# Designing a minibinder against an EthD family reductase

The target is an EthD family reductase from Pseudomonadota: MFKAVVMIKRKPGMSMEEFINYYETRHAPLGASKVPNLKRYVRHFIRPYGNAVYGADAEPPYDVLTEIWFDDQADFERGMAYLTEPETAAIIGADEEMLFDKSSIRFMLMEDHETTVPLAR

The starting binder is: QSAMYRLAAELFDYLQQRLRGLREEYRRSGSPEVEAEIRRIEELIRKVSAQIRAIAERDARAARAAQ

Modelled complex:
């Protein structure tokens, strides 16, 4: 499978509860409906933990890490082209205004490196 | 420029880089599989190029309407 990741901050003035509710009940179903070859669509809403250890009293840089998954690289390319169809783009772009700080949106591709972890006995 | 215009432009850029790499590989290998992938990417680039123009036109219309 092929994964892309998006990191986003919520719209200024929006509570985290409002953000999760809108994303899960409005934006996520809308997005899934516009990308027919999407295989997984996962939102990881971020809660700070241990930030004081690193001297951070500041708000986290992002509120959500969203994963979108496709079967392979070719399907990712096709999926992105579905998302950029002009009518789809207009619809998605308008909905993003309701919940996202659009200047914060960062689309990323990943190079995964893994360390094998011993199984617990 | 709208976020969606930039996203389409980014996809276009990504596909152009893919195409350059595939063409270089084809010169070395002559692989029919690589040639087929080149043709697929070329078609997708043409589609995305048309999308970029259409999004830019919609953005321009929206900007004029807002005056």
């Amino acid at each position: 499978m092929f994964k892309a990741v998006v990191m986003i901050k919520r719209k200024p003035g929006m509570s985290m509860e409002e953000f999760i509710n809108y994303y899960e009940t409005r934006h996520a179903p809308l997005g899934a409906s516009k990308v027919p070859n999407l295989k997984r669509y996962v939102r990881h809403f971020i809660r700070p933990y241990g930030n004081a250890v690193y001297g951070a009293d500041a708000e986290p840089p992002y509120d959500v890490l969203t994963e979108i998954w496709f079967d392979d690289q070719a399907d990712f390319e096709r999926g992105m082209a579905y998302l950029t169809e002009p009518e789809t783009a207009a619809i998605i772009g308008a909905d993003e205004e309701m919940l996202f700080d659009k200047s914060s949106i960062r689309f990323m591709l990943m190079e995964d490196h893994e360390t094998t972890v011993p199984l617990a006995r | 420029q709208s976020a969606m215009y930039r996203l389409a432009a980014e996809l276009f850029d990504y596909l152009q880089q893919r195409l350059r790499g595939l063409r270089e590989e084809y010169r070395r290998s002559g692989s029919p599989e690589v040639e087929a992938e080149i043709r697929r990417i070329e078609e997708l680039i043409r589609k995305v190029s048309a999308q970029i123009r259409a999004i830019a036109e919609r953005d321009a219309r929206a900007a004029r309407a807002a005056q």

All structures here are computer models, and every effect on binding is predicted from them, not measured.

## Round 1: Asparagine in place of Gln51

Assuming a binder with asparagine in place of Gln51 were built, would it beat the starting design? Most likely yes, by a large predicted margin.

On the binder's second helix, Gln51 hydrogen-bonds to target Thr84 and the backbone of target Ala81. The shorter asparagine bonds to both the side chain and backbone of Thr84, and binder Ile55 settles against that threonine. This fit seems to outweigh losing binder Leu7's contact with Thr84 and binder Lys47's salt bridge to target Glu85. The variant becomes the reference, the design on which new substitutions are made.

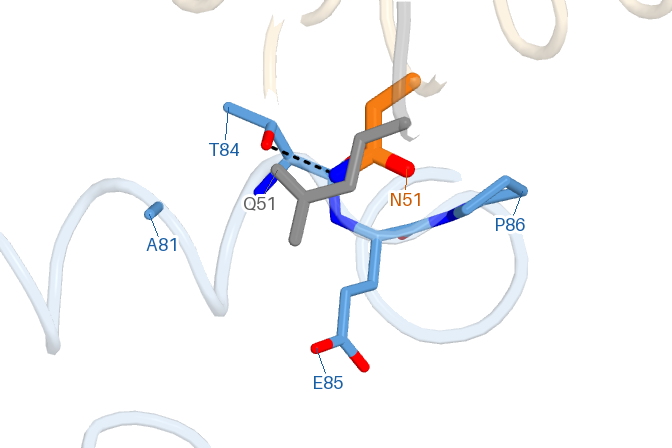
Asparagine (orange) in place of Gln51 (gray), with target Ala81, Thr84, Glu85 and Pro86 in blue. Dashes in these pictures mark polar contacts in a single prediction; the discussion ignores those that don't recur across predictions.

## Round 2: Isoleucine in place of Arg40

Does isoleucine in place of Arg40 make the binder less effective? Yes, it is predicted to bind less well than the reference.

Arg40, on the second helix, rests against target Ala74 and forms a salt bridge with target Glu77. Isoleucine makes no lasting contact. Those interactions apparently matter more than any repulsion between Arg40 and the target's nearby Arg78, and the arginine stays.

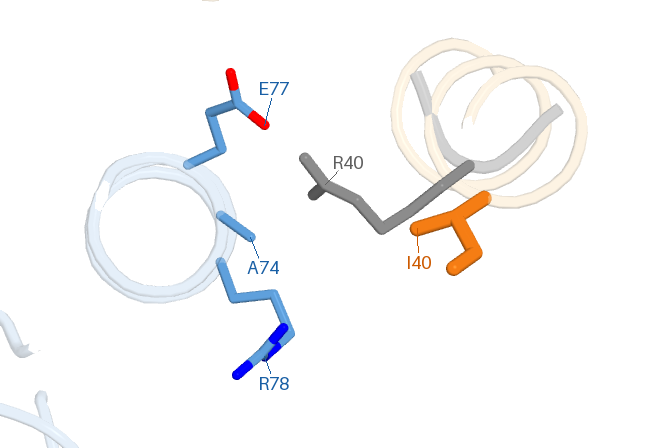
Isoleucine in place of Arg40, with target Ala74, Glu77 and Arg78.

## Round 3: Phenylalanine in place of Met4

Could phenylalanine in place of Met4 give the binder a tighter hold? No, the modelled hold is much looser.

Met4, on the first helix, lies against target Leu83, Ala89, Ile92 and Gly93. The ring keeps these contacts and reaches target Glu96, but binder Leu7 loses target Leu83, and binder Tyr14 loses target Phe76 and Leu109. A rigid ring may fit locally while unsettling the rest of the helix.

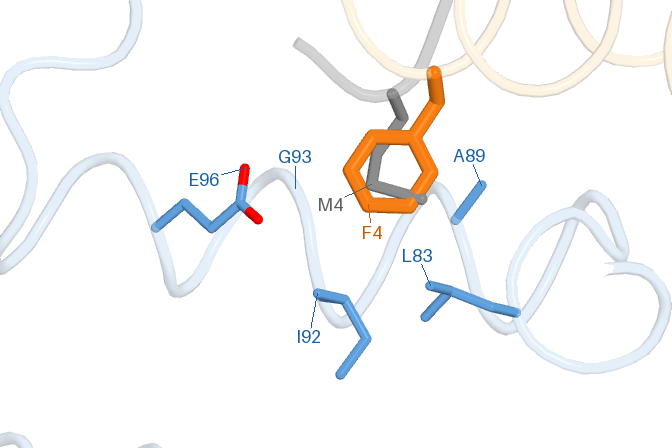
Phenylalanine in place of Met4, with target Leu83, Ala89, Ile92, Gly93 and Glu96.

## Round 4: Lysine in place of Asn51

Is a binder with lysine in place of Asn51 worth synthesizing for tighter binding? No, it is expected to bind far worse.

The variant has no reliable placement on the target, so its contacts are unknown. A long, charged side chain probably cannot reproduce asparagine's close hydrogen bonding to target Thr84.

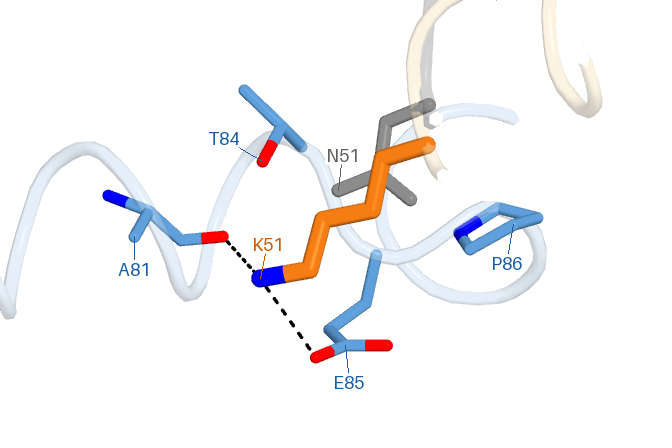
Lysine in place of Asn51, with target Ala81, Thr84, Glu85 and Pro86.

## Round 5: Arginine in place of Tyr14, methionine in place of Asn51

How do arginine in place of Tyr14 and methionine in place of Asn51 affect the thermodynamic favorability of binding? The computed favorability drops sharply.

In the reference, Tyr14 on the first helix hydrogen-bonds to target Gln73 and Glu77 and lies against target Phe76 and Leu109. The variant gives up both this ring and the amide that bonds to target Thr84. Its bound arrangement is uncertain, and neither substitution can be blamed alone.

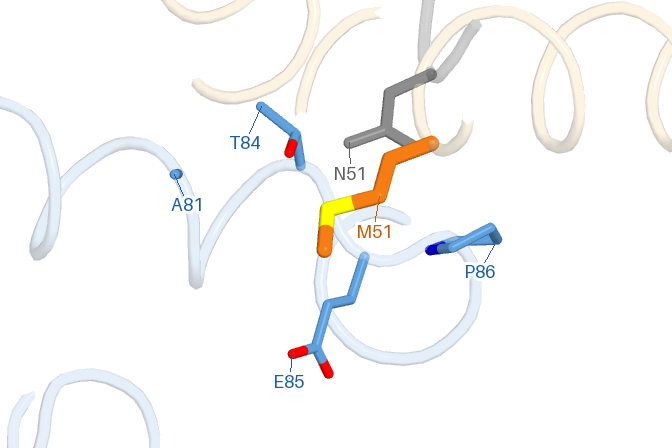
Methionine in place of Asn51, with target Ala81, Thr84, Glu85 and Pro86.

## Round 6: Methionine in place of Leu11, arginine in place of Leu44

Would you expect methionine in place of Leu11 and arginine in place of Leu44 to loosen the binder's hold? Yes, the predicted hold loosens greatly.

Binder Leu11 covers target Met80 and Ala81, while binder Leu44 touches target Glu77. An arginine near a glutamate sounds attractive, but no dependable structure emerges to show a salt bridge, and the substitutions' effects cannot be separated.

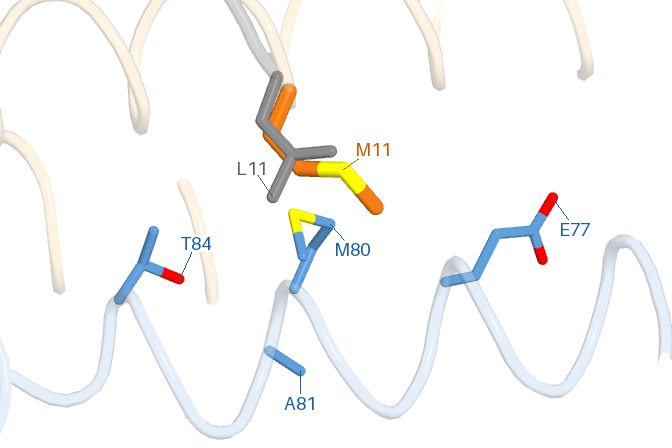
Methionine in place of Leu11, with target Glu77, Met80, Ala81 and Thr84.

## Round 7: Phenylalanine in place of Ile41, serine in place of Val48

If we built the binder with phenylalanine in place of Ile41 and serine in place of Val48, would it beat the reference? Probably not; it is predicted to fall far short.

These second-helix residues only graze the target, Ile41 at Glu77 and Val48 at Ala81 and Thr84. The variant cannot be positioned with confidence, and such light contacts do not explain the loss. Packing within the binder may suffer.

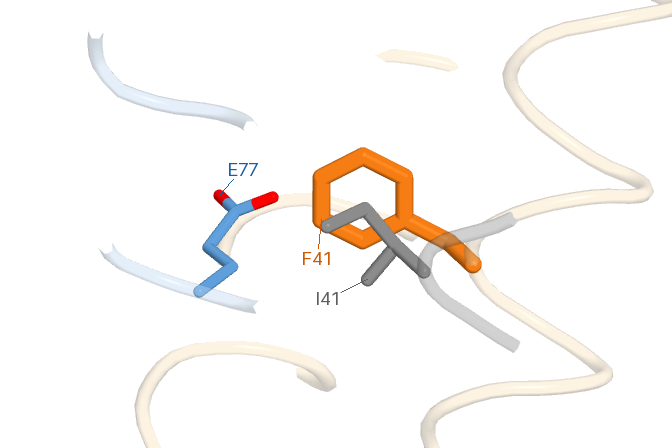
Phenylalanine in place of Ile41, with target Glu77.

## Round 8: Valine in place of Ala8, alanine in place of Leu11

Do valine in place of Ala8 and alanine in place of Leu11 render the binder less effective? Yes, predicted binding is much weaker.

Binder position 8 still touches target Thr84, but position 11 keeps only target Met80 and loses Ala81. Binder Leu7 leaves target Met80 and Leu83, and binder Ile55 shifts from target Thr84 to Pro86. Thinner hydrophobic packing is a plausible cause, though either substitution could contribute.

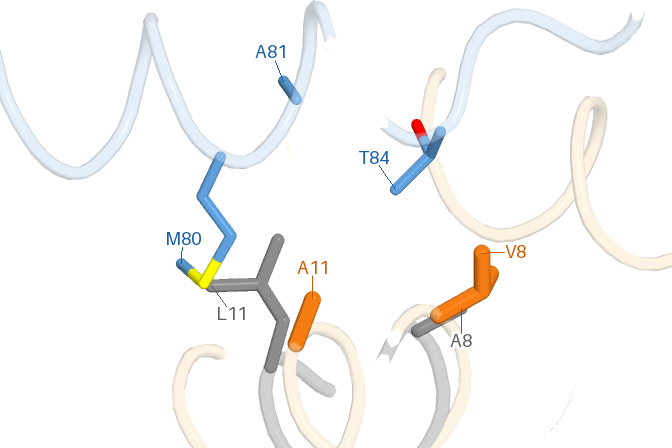
Valine in place of Ala8 and alanine in place of Leu11, with target Met80, Ala81 and Thr84.

## Round 9: Histidine in place of Met4

Could histidine in place of Met4 tighten the binder's hold? No, the prediction is a looser hold.

Histidine retains target Ala89 but loses Leu83, Ile92 and Gly93. Taken with the phenylalanine result, this suggests that the largely nonpolar patch prefers a flexible hydrophobic chain to a ring.

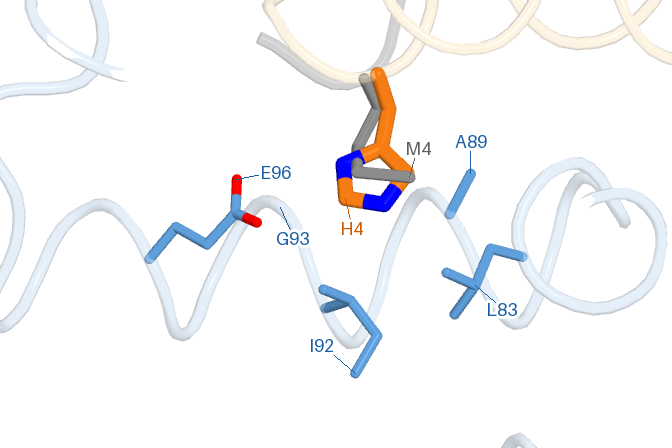
Histidine in place of Met4, with target Leu83, Ala89, Ile92, Gly93 and Glu96.

## Round 10: Tyrosine in place of Leu15, phenylalanine in place of Asn51

Is a binder with tyrosine in place of Leu15 and phenylalanine in place of Asn51 worth making? No, its computed binding is far worse.

Bulky rings replace a first-helix leucine that touches target Glu77 and the asparagine that bonds to target Thr84. The modelled complex is too uncertain to read. Losing asparagine could be enough, but the tyrosine's share is unknown.

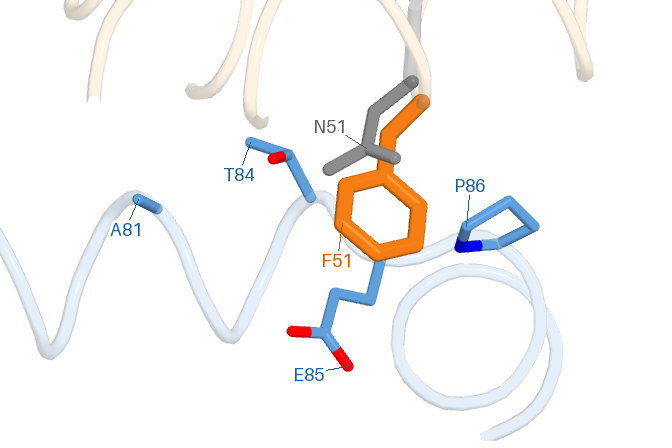
Phenylalanine in place of Asn51, overlaid on the reference's pose, with target Ala81, Thr84, Glu85 and Pro86.

## Round 11: Valine in place of Ile41

What does valine in place of binder Ile41 do to the favorability of binding? It is predicted to stay about the same, so the reference stands.

Either side chain merely brushes target Glu77. Binder Tyr14 loses its hydrogen bond to that glutamate, which suggests that this bond alone contributes little.

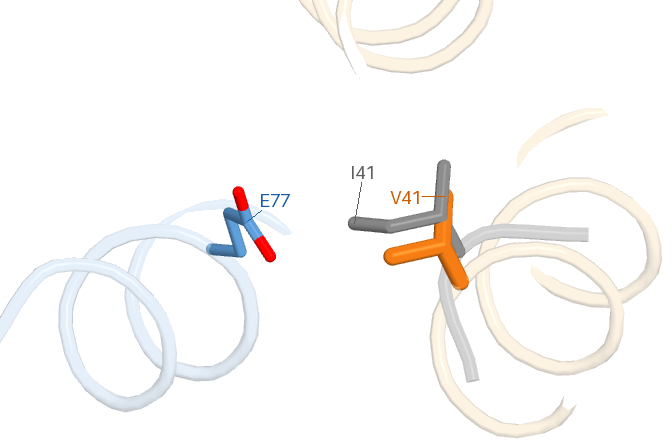
Valine in place of Ile41, with target Glu77.

## Round 12: Threonine in place of Arg18

Would you expect threonine in place of Arg18 to loosen the binder's hold? Yes, the modelled hold is far looser.

From the first helix, Arg18 lies against target Gln73 and forms a salt bridge with target Glu77. Short, neutral threonine scarcely reaches either. Binder Tyr14's bond to Glu77 also goes, but the previous round tolerates that, so arginine's own contacts are the likelier explanation.

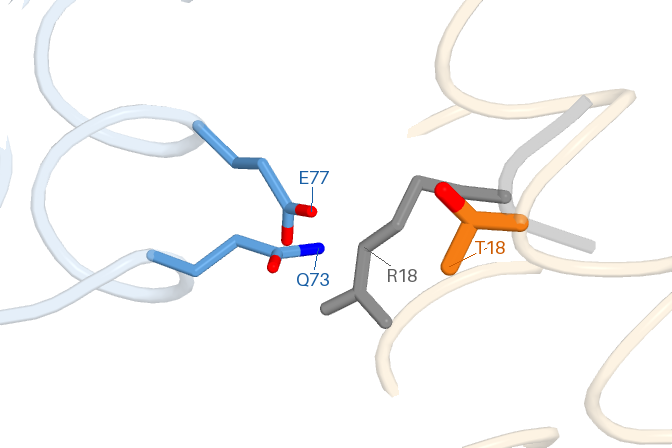
Threonine in place of Arg18, with target Gln73 and Glu77.

## Round 13: Alanine in place of Asn51

Would a binder built with alanine in place of Asn51 outdo the reference? Probably not; its predicted binding falls far behind.

Alanine still touches target Thr84, but the hydrogen bonds and the contact with target Pro86 disappear, and binder Ile55 parts from Thr84. Being small enough to fit is apparently insufficient here.

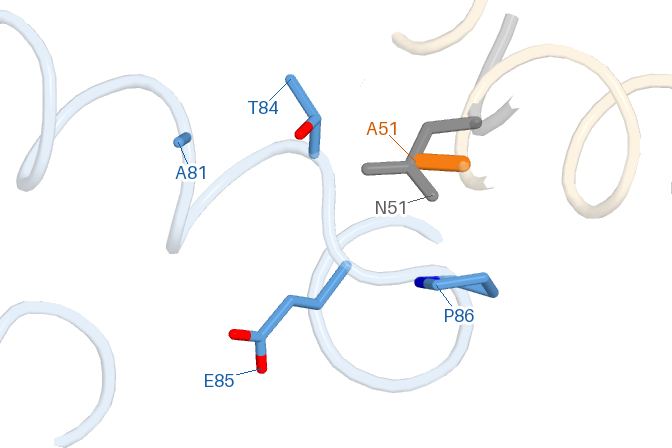
Alanine in place of Asn51, with target Ala81, Thr84, Glu85 and Pro86.

## Round 14: Threonine in place of Asn51

Does threonine in place of Asn51 leave the binder less effective? Yes, far less effective by prediction.

Threonine can form hydrogen bonds, yet the variant finds no convincing position on the target. Its short, branched side chain probably lacks the reach and geometry that asparagine offers target Thr84.

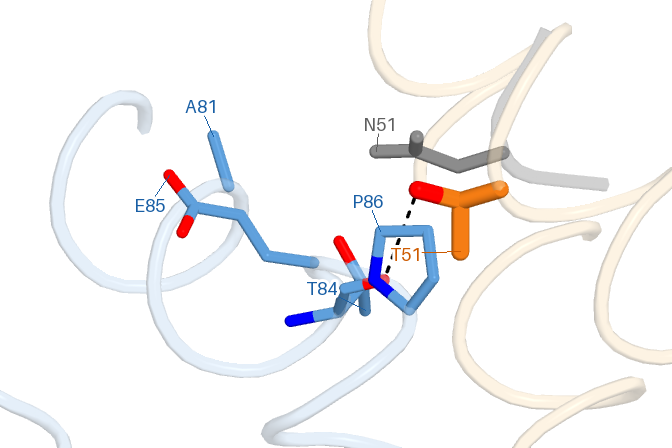
Threonine in place of Asn51, with target Ala81, Thr84, Glu85 and Pro86.

## Round 15: Leucine in place of Ala54, glutamine in place of Arg58

Could leucine in place of Ala54 and glutamine in place of Arg58 give the binder a tighter hold? Yes, the predicted hold is tighter, and both join Asn51 in the reference.

These second-helix positions touch target Pro86 before and after. Arg58's hydrogen bond to the proline's backbone is lost, as is binder Leu7's contact with target Leu83. Leucine may cover the proline ring better, but the contacts do not settle the cause, and neither substitution is tested alone.

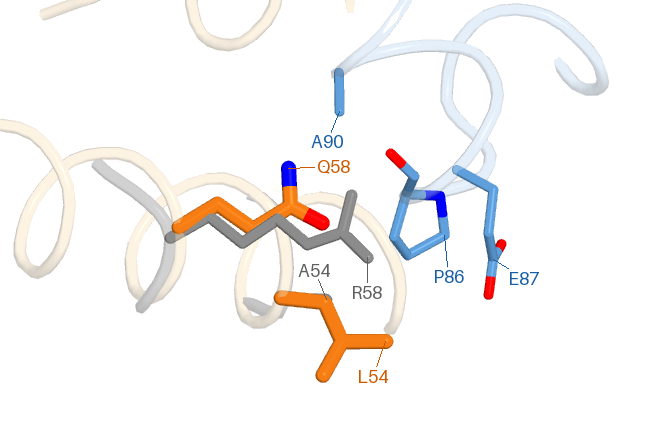
Leucine in place of Ala54 and glutamine in place of Arg58, with target Pro86, Glu87 and Ala90.

## Round 16: Histidine in place of Val48

If we want tighter binding, is a binder with histidine in place of Val48 worth synthesizing? No, it is expected to bind much worse.

In the current reference, Val48 rests on target Ala81. Histidine meets target Thr84 instead, and binder Asn51 loses its bond to that residue's backbone. Binder Leu11 and Leu44 also lose target Ala81 and Glu77, respectively. The ring seems to crowd its neighbors, despite some new packing by binder Leu7 and Asn51.

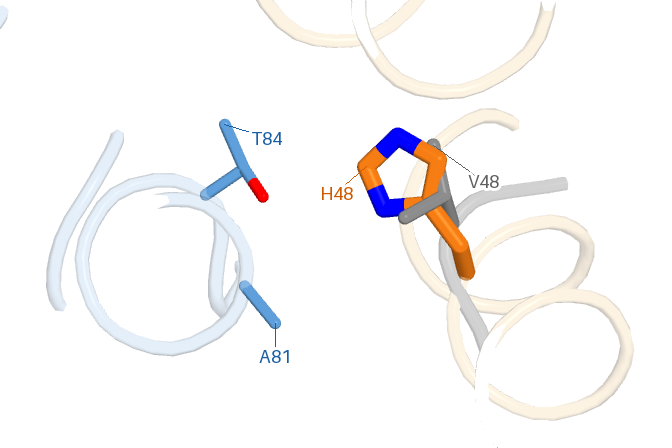
Histidine in place of Val48, with target Ala81 and Thr84.

## Round 17: Leucine in place of Asn51

How does the favorability of binding respond to leucine in place of binder Asn51? It is predicted to fall steeply.

Leucine roughly resembles asparagine in shape, but its side chain cannot hydrogen-bond to target Thr84. No trustworthy bound structure results, so we can only infer that the amide matters.

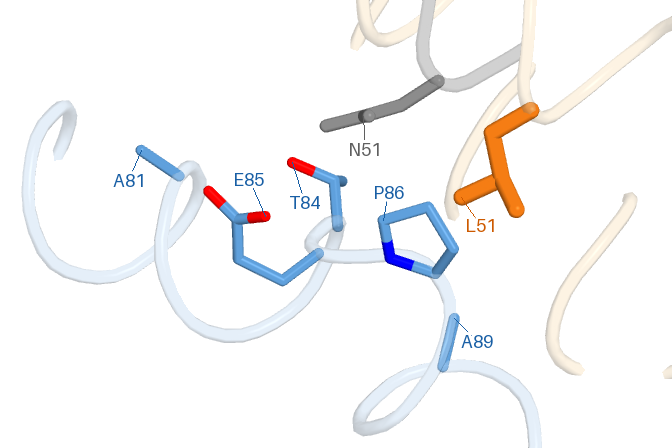
Leucine in place of Asn51, with target Ala81, Thr84, Glu85, Pro86 and Ala89.

## Round 18: Serine in place of Ala3

Would you expect serine in place of Ala3 to loosen the binder's hold? No, it tightens the predicted hold and is kept.

Near the start of the first helix, Ala3 touches target Lys102. Serine preserves that contact and adds a hydrogen bond to target Glu96, while binder Gln58 gains one to the backbone of target Pro86. A small hydroxyl seems well suited to this charged patch.

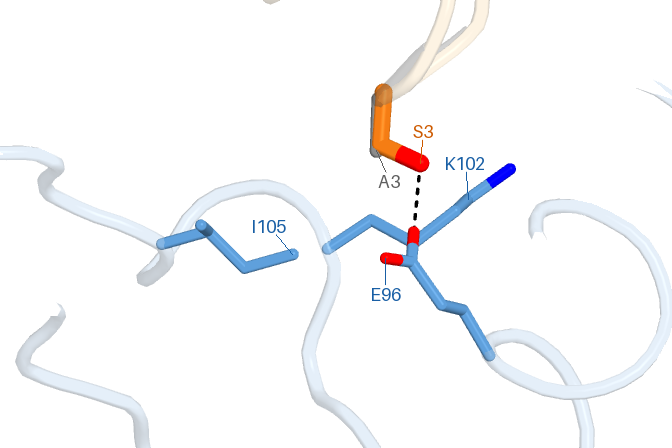
Serine in place of Ala3, with target Glu96, Lys102 and Ile105.

## What does this target want from a binder?

The best design overall carries Ser3, Asn51, Leu54 and Gln58, and is predicted to bind far better than the starting design: QSSMYRLAAELFDYLQQRLRGLREEYRRSGSPEVEAEIRRIEELIRKVSANIRLIAEQDARAARAAQ

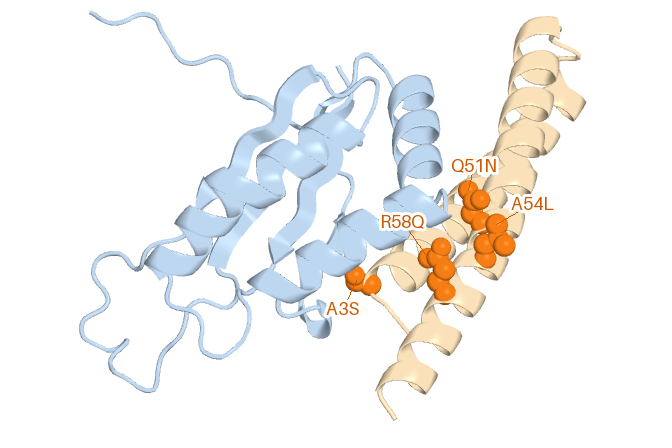
The final complex, with the target in pale blue, the binder in pale orange and the side chains that differ from the start as orange spheres.

Above all, the predictions favor asparagine at binder position 51, hydrogen-bonded to the side chain and backbone of target Thr84. Glutamine, lysine, alanine, threonine and leucine all do much worse, suggesting that both length and chemistry count.

They also favor binder arginines at 18 and 40 around target Glu77, flexible methionine at 4 against target Leu83, Ala89 and Ile92, and serine at 3 beside target Glu96. Binder Leu54 and Gln58 are favored as a pair over target Pro86. The binder's hydrophobic Leu11 and aromatic Tyr14 look worth keeping, although each is changed only alongside another residue.

The predictions argue against rings at binder positions 4 and 48, against trading either of those arginines for a shorter neutral residue, and against disturbing the fit of binder Asn51 to target Thr84.